Side-chain swaps in a minibinder against a Collinsella LuxR family regulator

The target was a LuxR family transcriptional regulator from Collinsella, and the sequence used may represent a single domain of the protein.

Target sequence: MVEAAEPTSDERLDAFVVTFELTERERDILEALVASHESVQDIAATLFLSRSTLYRHIASINKKTGAVSRVALINFFWSWTPQD

Starting design, a minibinder of 94 residues: HASPSNRRDARIILAIFAPFKAALLSLKQQVEEFPTGNSDELLDEIMQAIGLVEVYYENVERRPPTRRRVRAWWRAVRGIGLVIADLARRVAAQ

Predicted complex (target, then binder):
């Protein structure tokens, strides 16, 4: 059995949230953005948010992480590892 | 700390973000005026870019322009500029 060097999906998410200072709401939104190909409209419905409110949260996540698009955010999230 | 050079850069960055938002609003109007089957995805991307410009604009207005912030703001100008160029090409191809 090989010791895991890579975090699980949940461990990555938790570390990412702390590192980039995401709020609890931003955590839920990030999880939805990176886990599926759902449209912003569908994510908004699932999280009980207006699209306009969701766009503002996505913008905040992108600014905090330096990402400039959903694709860039997804790629950054999955390539990112916590650094102790 | 907000040196005179950093304050000058902050003013320039704000002056760039305003036309960035105007360009994105123009793209939004073009897609809305001539909708196609892919318009919903394109509008979502345009709206995400508008939101990002608005968040950065507010950040530059409200935060002291430290060296670290000014570097991050310049990176955002470059990245968002590339996103706008890509969106413009895709709208034109629609």
């Amino acid at each position: 059995m090989v010791e895991a060097a890579e975090p699980t999906s949940d461990e990555r998410l938790d570390a990412f949230v702390v590192t980039f200072e995401l709020t609890e709401r931003e955590r839920d939104i990030l999880e939805a953005l990176v886990a599926s190909h759902e449209s912003v409209q569908d994510i908004a419905a699932t999280l009980f948010l207006s699209r306009s409110t969701l766009y503002r949260h996505i913008a905040s996540i992108n600014k905090k992480t330096g990402a400039v698009s959903r694709v860039a955010l997804i790629n950054f999230f999955w390539s990112w590892t916590p650094q102790d | 700390h907000a040196s005179p050079s950093n304050r000058r850069d902050a003013r320039i960055i704000l002056a760039i973000f305003a036309p960035f938002k105007a360009a994105l609003l123009s793209l939004k109007q073009q897609v809305e005026e001539f909708p196609t089957g892919n318009s919903d995805e394109l509008l979502d991307e345009i709206m995400q870019a508008i939101g990002l410009v608005e968040v950065y604009y507010e950040n530059v207005e409200r935060r002291p322009p430290t060296r670290r912030r000014v570097r991050a703001w310049w990176r955002a100008v470059r990245g968002i500029g590339l996103v706008i160029a890509d969106l413009a090409r895709r709208v034109a191809a629609q």

The site on the target was mostly helical. V40, R51, Y55, R56, I58, A59, N62, K63 and R70 lay in helices, and A67 and V68 lay in a loop. Every structure and binding outcome described here was computed, and none was measured.

The starting binder met this site mainly through its second helix. Binder D44 rested against target V40 and formed a hydrogen bond with target Y55, which binder M47 and Q48 also touched. Binder L52 sat among target A59, N62, K63 and V68. Farther along, binder V55 met target A59 and K63, and binder Y56 and N59 lay against the same lysine. From the third helix, binder V83 reached target V68.

A script chose the swaps, all of them in the binder. Each candidate was made from the working design, meaning the best design so far, and was compared with it.

The first candidate combined M47→R and Y56→F. After these swaps, the predicted affinity for the target was far lower. Binder M47 had lain against target Y55 and binder Y56 against target K63, but the variant could not be placed reliably on the target. One swap put a charge in place of a nonpolar side chain and the other removed a hydroxyl group, and their effects could not be separated. Neither was kept.

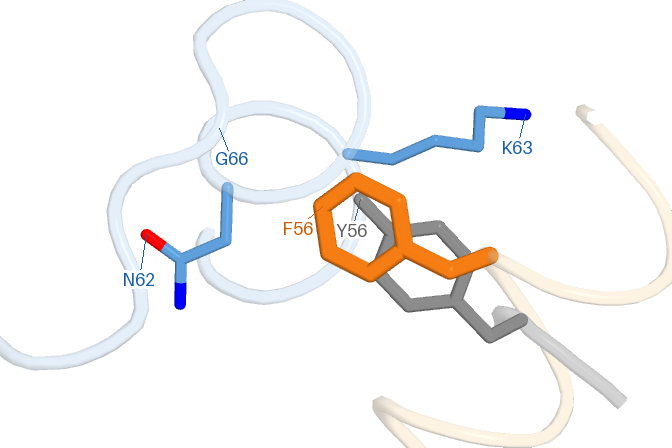
The Y56→F swap beside target N62, K63 and G66, with the old side chain in gray, the new one in orange and the target residues in blue. The close-ups each come from a single predicted structure, whose polar contacts are dashed; the discussion ignores those that don't recur across predictions.

The next candidate carried V83→E in the third helix. Of the two, the working design and this variant, the better predicted binder was the working design, by a wide margin. Binder V83 had made a nonpolar contact with target V68, and with glutamate there the model gave no dependable complex. A carboxylate is costly to withdraw from water, and a neighboring valine probably offered nothing in return.

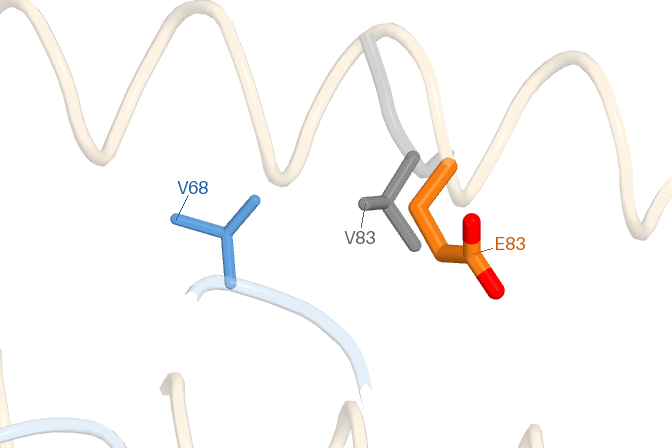
The V83→E swap beside target V68.

L52→M and V55→M were tried together. Benchmarked against the working design, the variant ranked far lower for predicted binding. The original residues had shared target A59 and K63, with the leucine also reaching target N62 and V68. With the methionines, the binding arrangement became uncertain. Since both positions stayed nonpolar, the cause may have been the exchange of branched shapes for longer, more flexible ones at either or both.

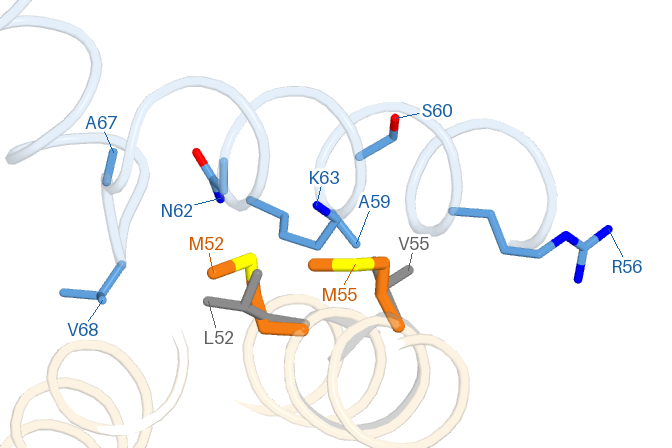
The L52→M and V55→M swaps, overlaid on the earlier design's pose, near target R56, A59, N62, K63 and V68.

Another candidate introduced I80→W in the third helix. Computationally, it bound very unfavorably compared with the working design. Binder I80 had only grazed target V68, and no trustworthy placement emerged for the variant. So faint a contact did not explain the loss, although the large indole ring may have crowded the interface or the binder's own helices.

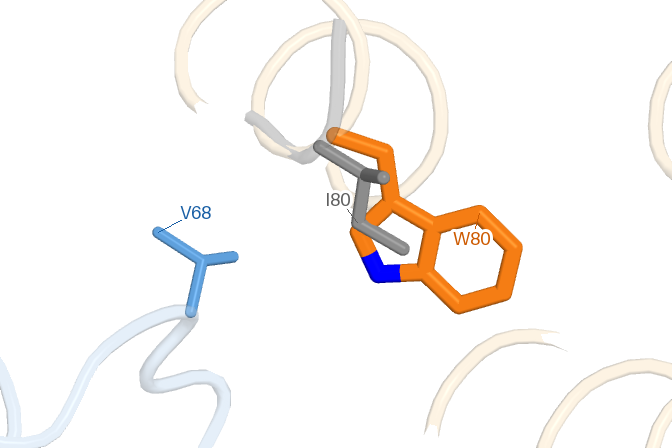
The I80→W swap, overlaid on the earlier design's pose, beside target V68.

After D44→I, in the second helix, the modelled affinity fell sharply. The aspartate had touched target V40 and hydrogen-bonded to target Y55, whereas the variant had no well-defined position on the target. Isoleucine might suit a neighboring valine, but its side chain cannot accept a hydrogen bond, which suggested that the polar role of binder D44 mattered.

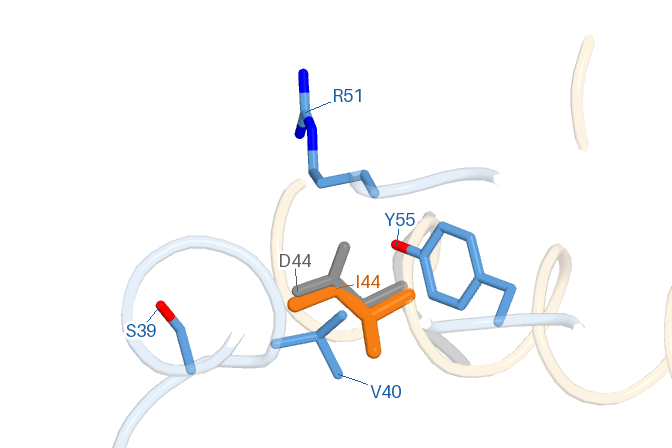
The D44→I swap, overlaid on the earlier design's pose, with target S39, V40, R51 and Y55.

The next candidate paired Y56→R with V83→S. Between it and the working design, the working design was predicted to be much the better binder. Binder Y56 had leaned on target K63 and binder V83 on target V68, and the new model was too uncertain to show what replaced these contacts. Arginine may have been repelled by the lysine, and serine would offer less nonpolar surface to the valine. Either could have been responsible.

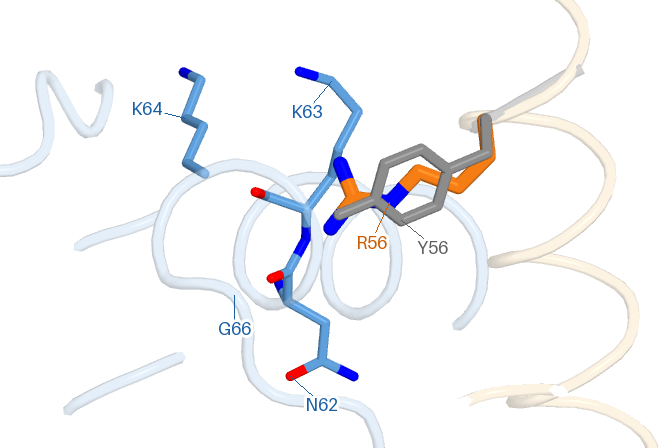
The Y56→R swap, overlaid on the earlier design's pose, with target N62, K63, K64 and G66.

Set against the working design, a candidate with D44→R ranked far lower in computed binding. The contacts of the aspartate with target V40 and Y55 gave way to an unresolved interface. Arginine reversed the charge near target R51 and, like isoleucine, removed a hydrogen-bond acceptor. Both results were consistent with a need for a short acidic side chain here.

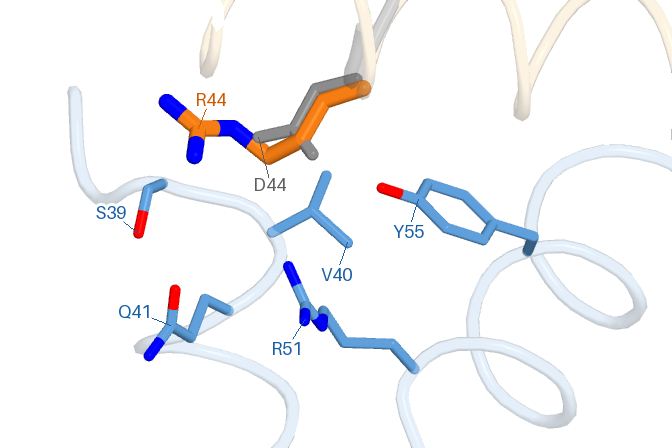
The D44→R swap, overlaid on the earlier design's pose, near target V40, Q41, R51 and Y55.

In the calculations, the binder carrying M47→T bound much less favorably than the working design. Methionine had lain against the ring of target Y55, and the threonine variant found no convincing fit. Threonine is shorter, more polar and less suited to a helix, so it may have failed to reach the ring or unsettled the local backbone.

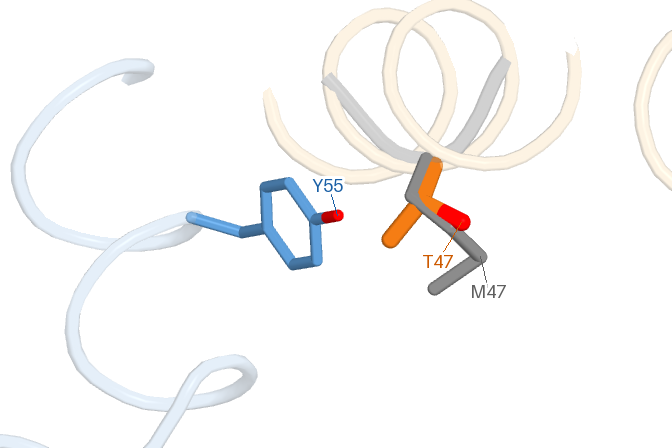
The M47→T swap, overlaid on the earlier design's pose, beside target Y55.

D44→K and V55→I came in a single candidate. After the two swaps, the expected affinity was far lower. Binder D44 had engaged target V40 and Y55, and binder V55 had met target A59 and K63, but the new contacts could not be assigned with confidence. Losing the aspartate might have been enough, given the earlier swaps there, so the effect of the slightly larger isoleucine remained unknown.

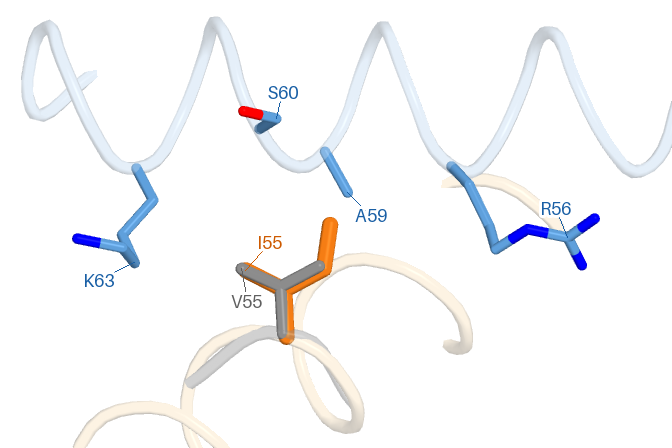
The V55→I swap, overlaid on the earlier design's pose, with target R56, A59, S60 and K63.

The following candidate carried G79→M in the third helix. Of the variant and the working design, the stronger binder in the predictions was by far the working design. Binder G79 had made only a glancing contact with target V68, and the methionine variant lacked a credible bound arrangement. Glycine lets a helix approach another surface closely, and a side chain as long as methionine probably exceeded the available room.

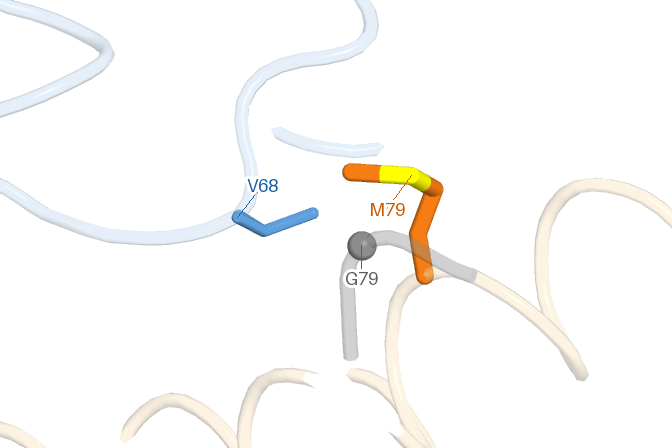
The G79→M swap beside target V68.

Compared with the working design, the L52→A candidate ranked far lower for modelled binding. The leucine had spanned target A59, N62 and K63 in the helix and V68 in the loop. With alanine, the model no longer settled on a complex. Trimming the side chain to a methyl group probably left a gap in the middle of the interface.

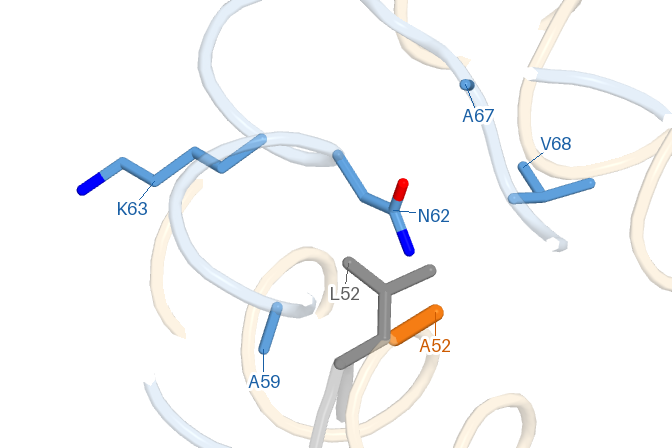
The L52→A swap among target A59, N62, K63, A67 and V68.

Q48→R was then combined with I80→L. Computationally, this candidate bound far less well than the working design. Binder Q48 had rested on target Y55 while binder I80 brushed target V68, and the position of the variant was uncertain. Arginine added positive charge near target R70, and leucine changed the branching of a third-helix side chain, but neither could be singled out. The starting sequence remained the working design.

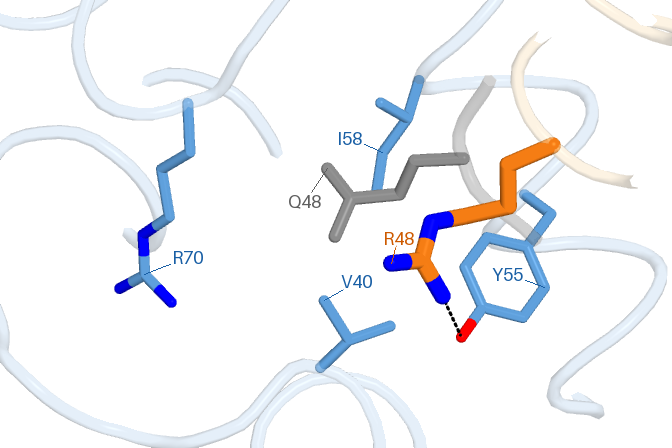
The Q48→R swap with target V40, Y55, I58 and R70.

The next candidate paired N59→E with G79→A. After these swaps, the predicted affinity for the target was higher. Binder N59 had simply lain against target K63, whereas the glutamate kept that contact and added a salt bridge to the lysine. In the third helix, alanine packed against target V68, which glycine had scarcely reached. A methyl group plausibly filled a space too small for methionine, and alanine also favors helices. The gain could not be divided between the swaps, and both were carried into the new working design.

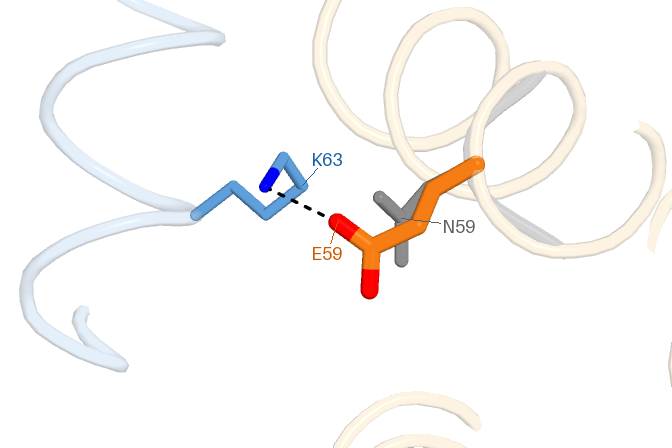
The N59→E swap beside target K63.

E58→W and E59→A were made together in the second helix. Of the two designs, the better computed binder was the working design, and the gap was large. Binder E58 had formed a salt bridge with target R56, while tryptophan made no lasting contact with the target. Alanine at binder position 59 still touched target K63 but could not pair with its charge. The loss of charge pairing was a likely cause, although the share of each swap was unknown.

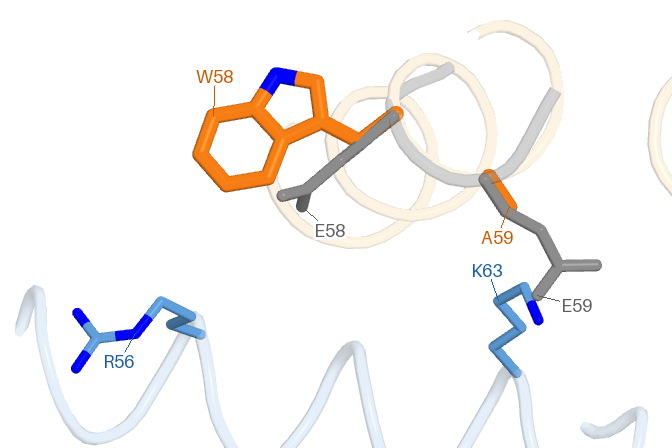
The E58→W and E59→A swaps with target R56 and K63.

Benchmarked against the working design, a candidate with E59→Q ranked far lower for predicted binding. The glutamate had lain along target K63 and formed a salt bridge with it, and the glutamine variant yielded no reliable complex. Glutamine has nearly the same size and shape but is neutral. This comparison therefore pointed to the negative charge as the important feature of binder E59.

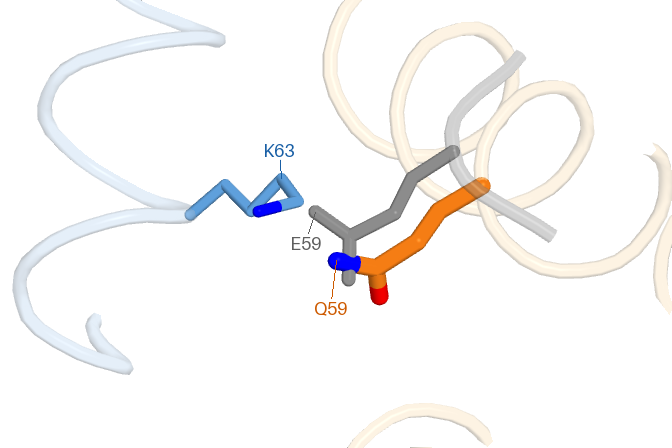
The E59→Q swap beside target K63.

As modelled, the binder carrying L52→N bound very unfavorably relative to the working design. The leucine had nestled among target A59, N62, K63 and V68, whereas the asparagine variant could not be positioned with any assurance. Asparagine is branched like leucine but polar. Together with the alanine result, this suggested that the position needed a substantial nonpolar side chain.

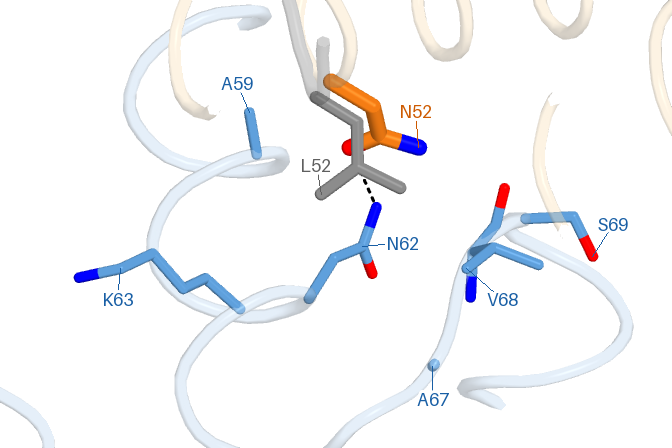
The L52→N swap among target A59, N62, K63, A67, V68 and S69.

Another candidate carried G51→A in the second helix. After this swap, the computed affinity was higher. Binder G51 had only skimmed target A59, while the alanine packed against target Y55, joining binder D44, M47 and Q48 around that tyrosine. The added methyl group probably improved the fit and may also have steadied the helix. Because it was made alone, this swap could be credited with the gain, and it joined N59→E and G79→A in the working design.

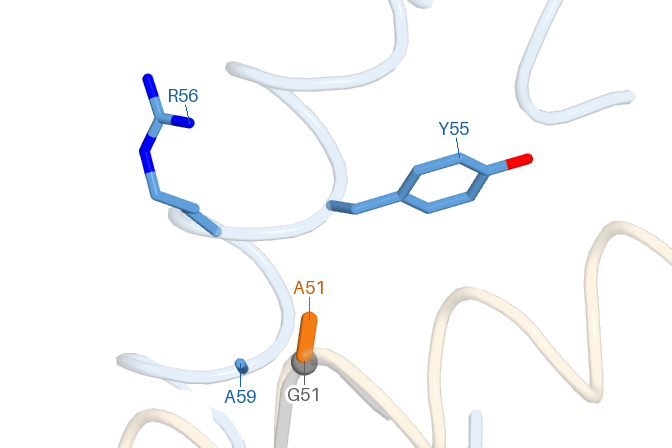
The G51→A swap with target Y55, R56 and A59.

L52→F was next combined with E59→R. Between this candidate and the working design, the predictions strongly preferred the working design. Binder L52 had fitted between the target's helix and loop, and binder E59 had paired with target K63, but the variant had no dependable binding geometry. The phenyl ring may have been too bulky, and arginine put a positive charge beside the lysine. Losing the glutamate had already proved costly alone, so phenylalanine could not be judged separately.

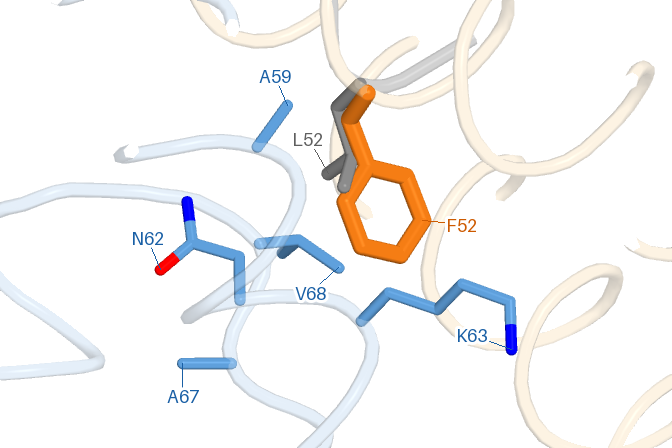
The L52→F swap among target A59, N62, K63, A67 and V68.

Set against the working design, the Y56→E candidate ranked far lower for predicted binding. Like the tyrosine, the glutamate lay against target K63, and it added a salt bridge to that lysine. Elsewhere, binder A51 gained a contact with target R56, and binder E54 formed a salt bridge with the same arginine. However, binder D44 lost its contact with target V40 and a salt bridge that it made to target R51 in the working design, and binder L52 lost target V68. The binder appeared to have shifted, gaining charge pairs at the expense of more valuable contacts. The swap was not kept.

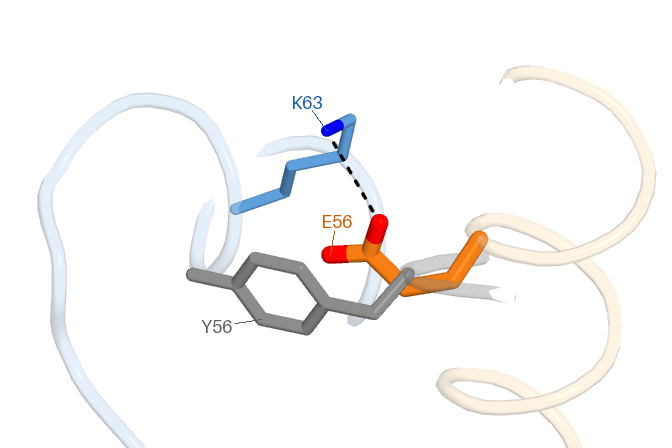
The Y56→E swap beside target K63.

The best design overall carried G51→A, N59→E and G79→A. It ranked far above the starting design for predicted binding, and its interface was modelled with confidence.

Final sequence: HASPSNRRDARIILAIFAPFKAALLSLKQQVEEFPTGNSDELLDEIMQAIALVEVYYEEVERRPPTRRRVRAWWRAVRAIGLVIADLARRVAAQ

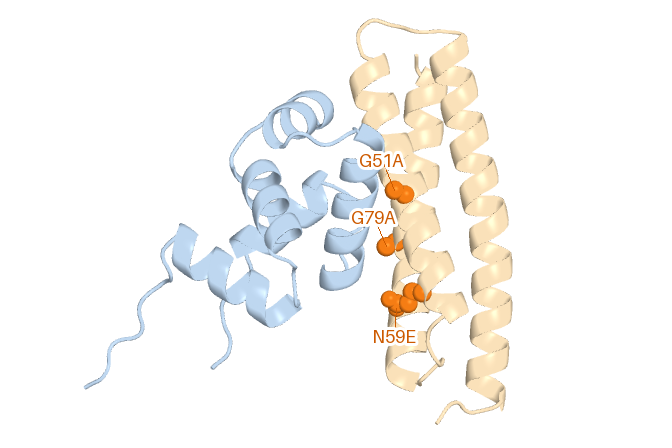
The whole final complex, with the target in pale blue, the binder in pale orange and the side chains that differ from the start as orange spheres.

Against this target, the predictions favored a binder helix with close nonpolar packing in the middle of the interface and an acidic residue toward each end. At one end, binder D44 paired with target R51, hydrogen-bonded to target Y55 and touched target V40. At the other, binder E59 paired with target K63. Between them, binder M47, Q48 and a small alanine at position 51 gathered around target Y55, leucine at position 52 spanned the target's helix and loop, and binder V55 and the aromatic Y56 lay against target K63. From the third helix, the compact nonpolar side chains of binder A79 and V83 covered target V68.

The predictions disfavored removing the negative charge at binder position 44 or 59, making position 52 small or polar, shortening M47 to threonine, and placing methionine at 79, tryptophan at 80 or glutamate at 83. Binder Q48, V55 and E58 were changed only alongside other residues, so their requirements were less certain. The favored designs added just a methyl group where glycine lay close to the target, and offered target K63 an acidic partner from binder position 59 while keeping the tyrosine at position 56.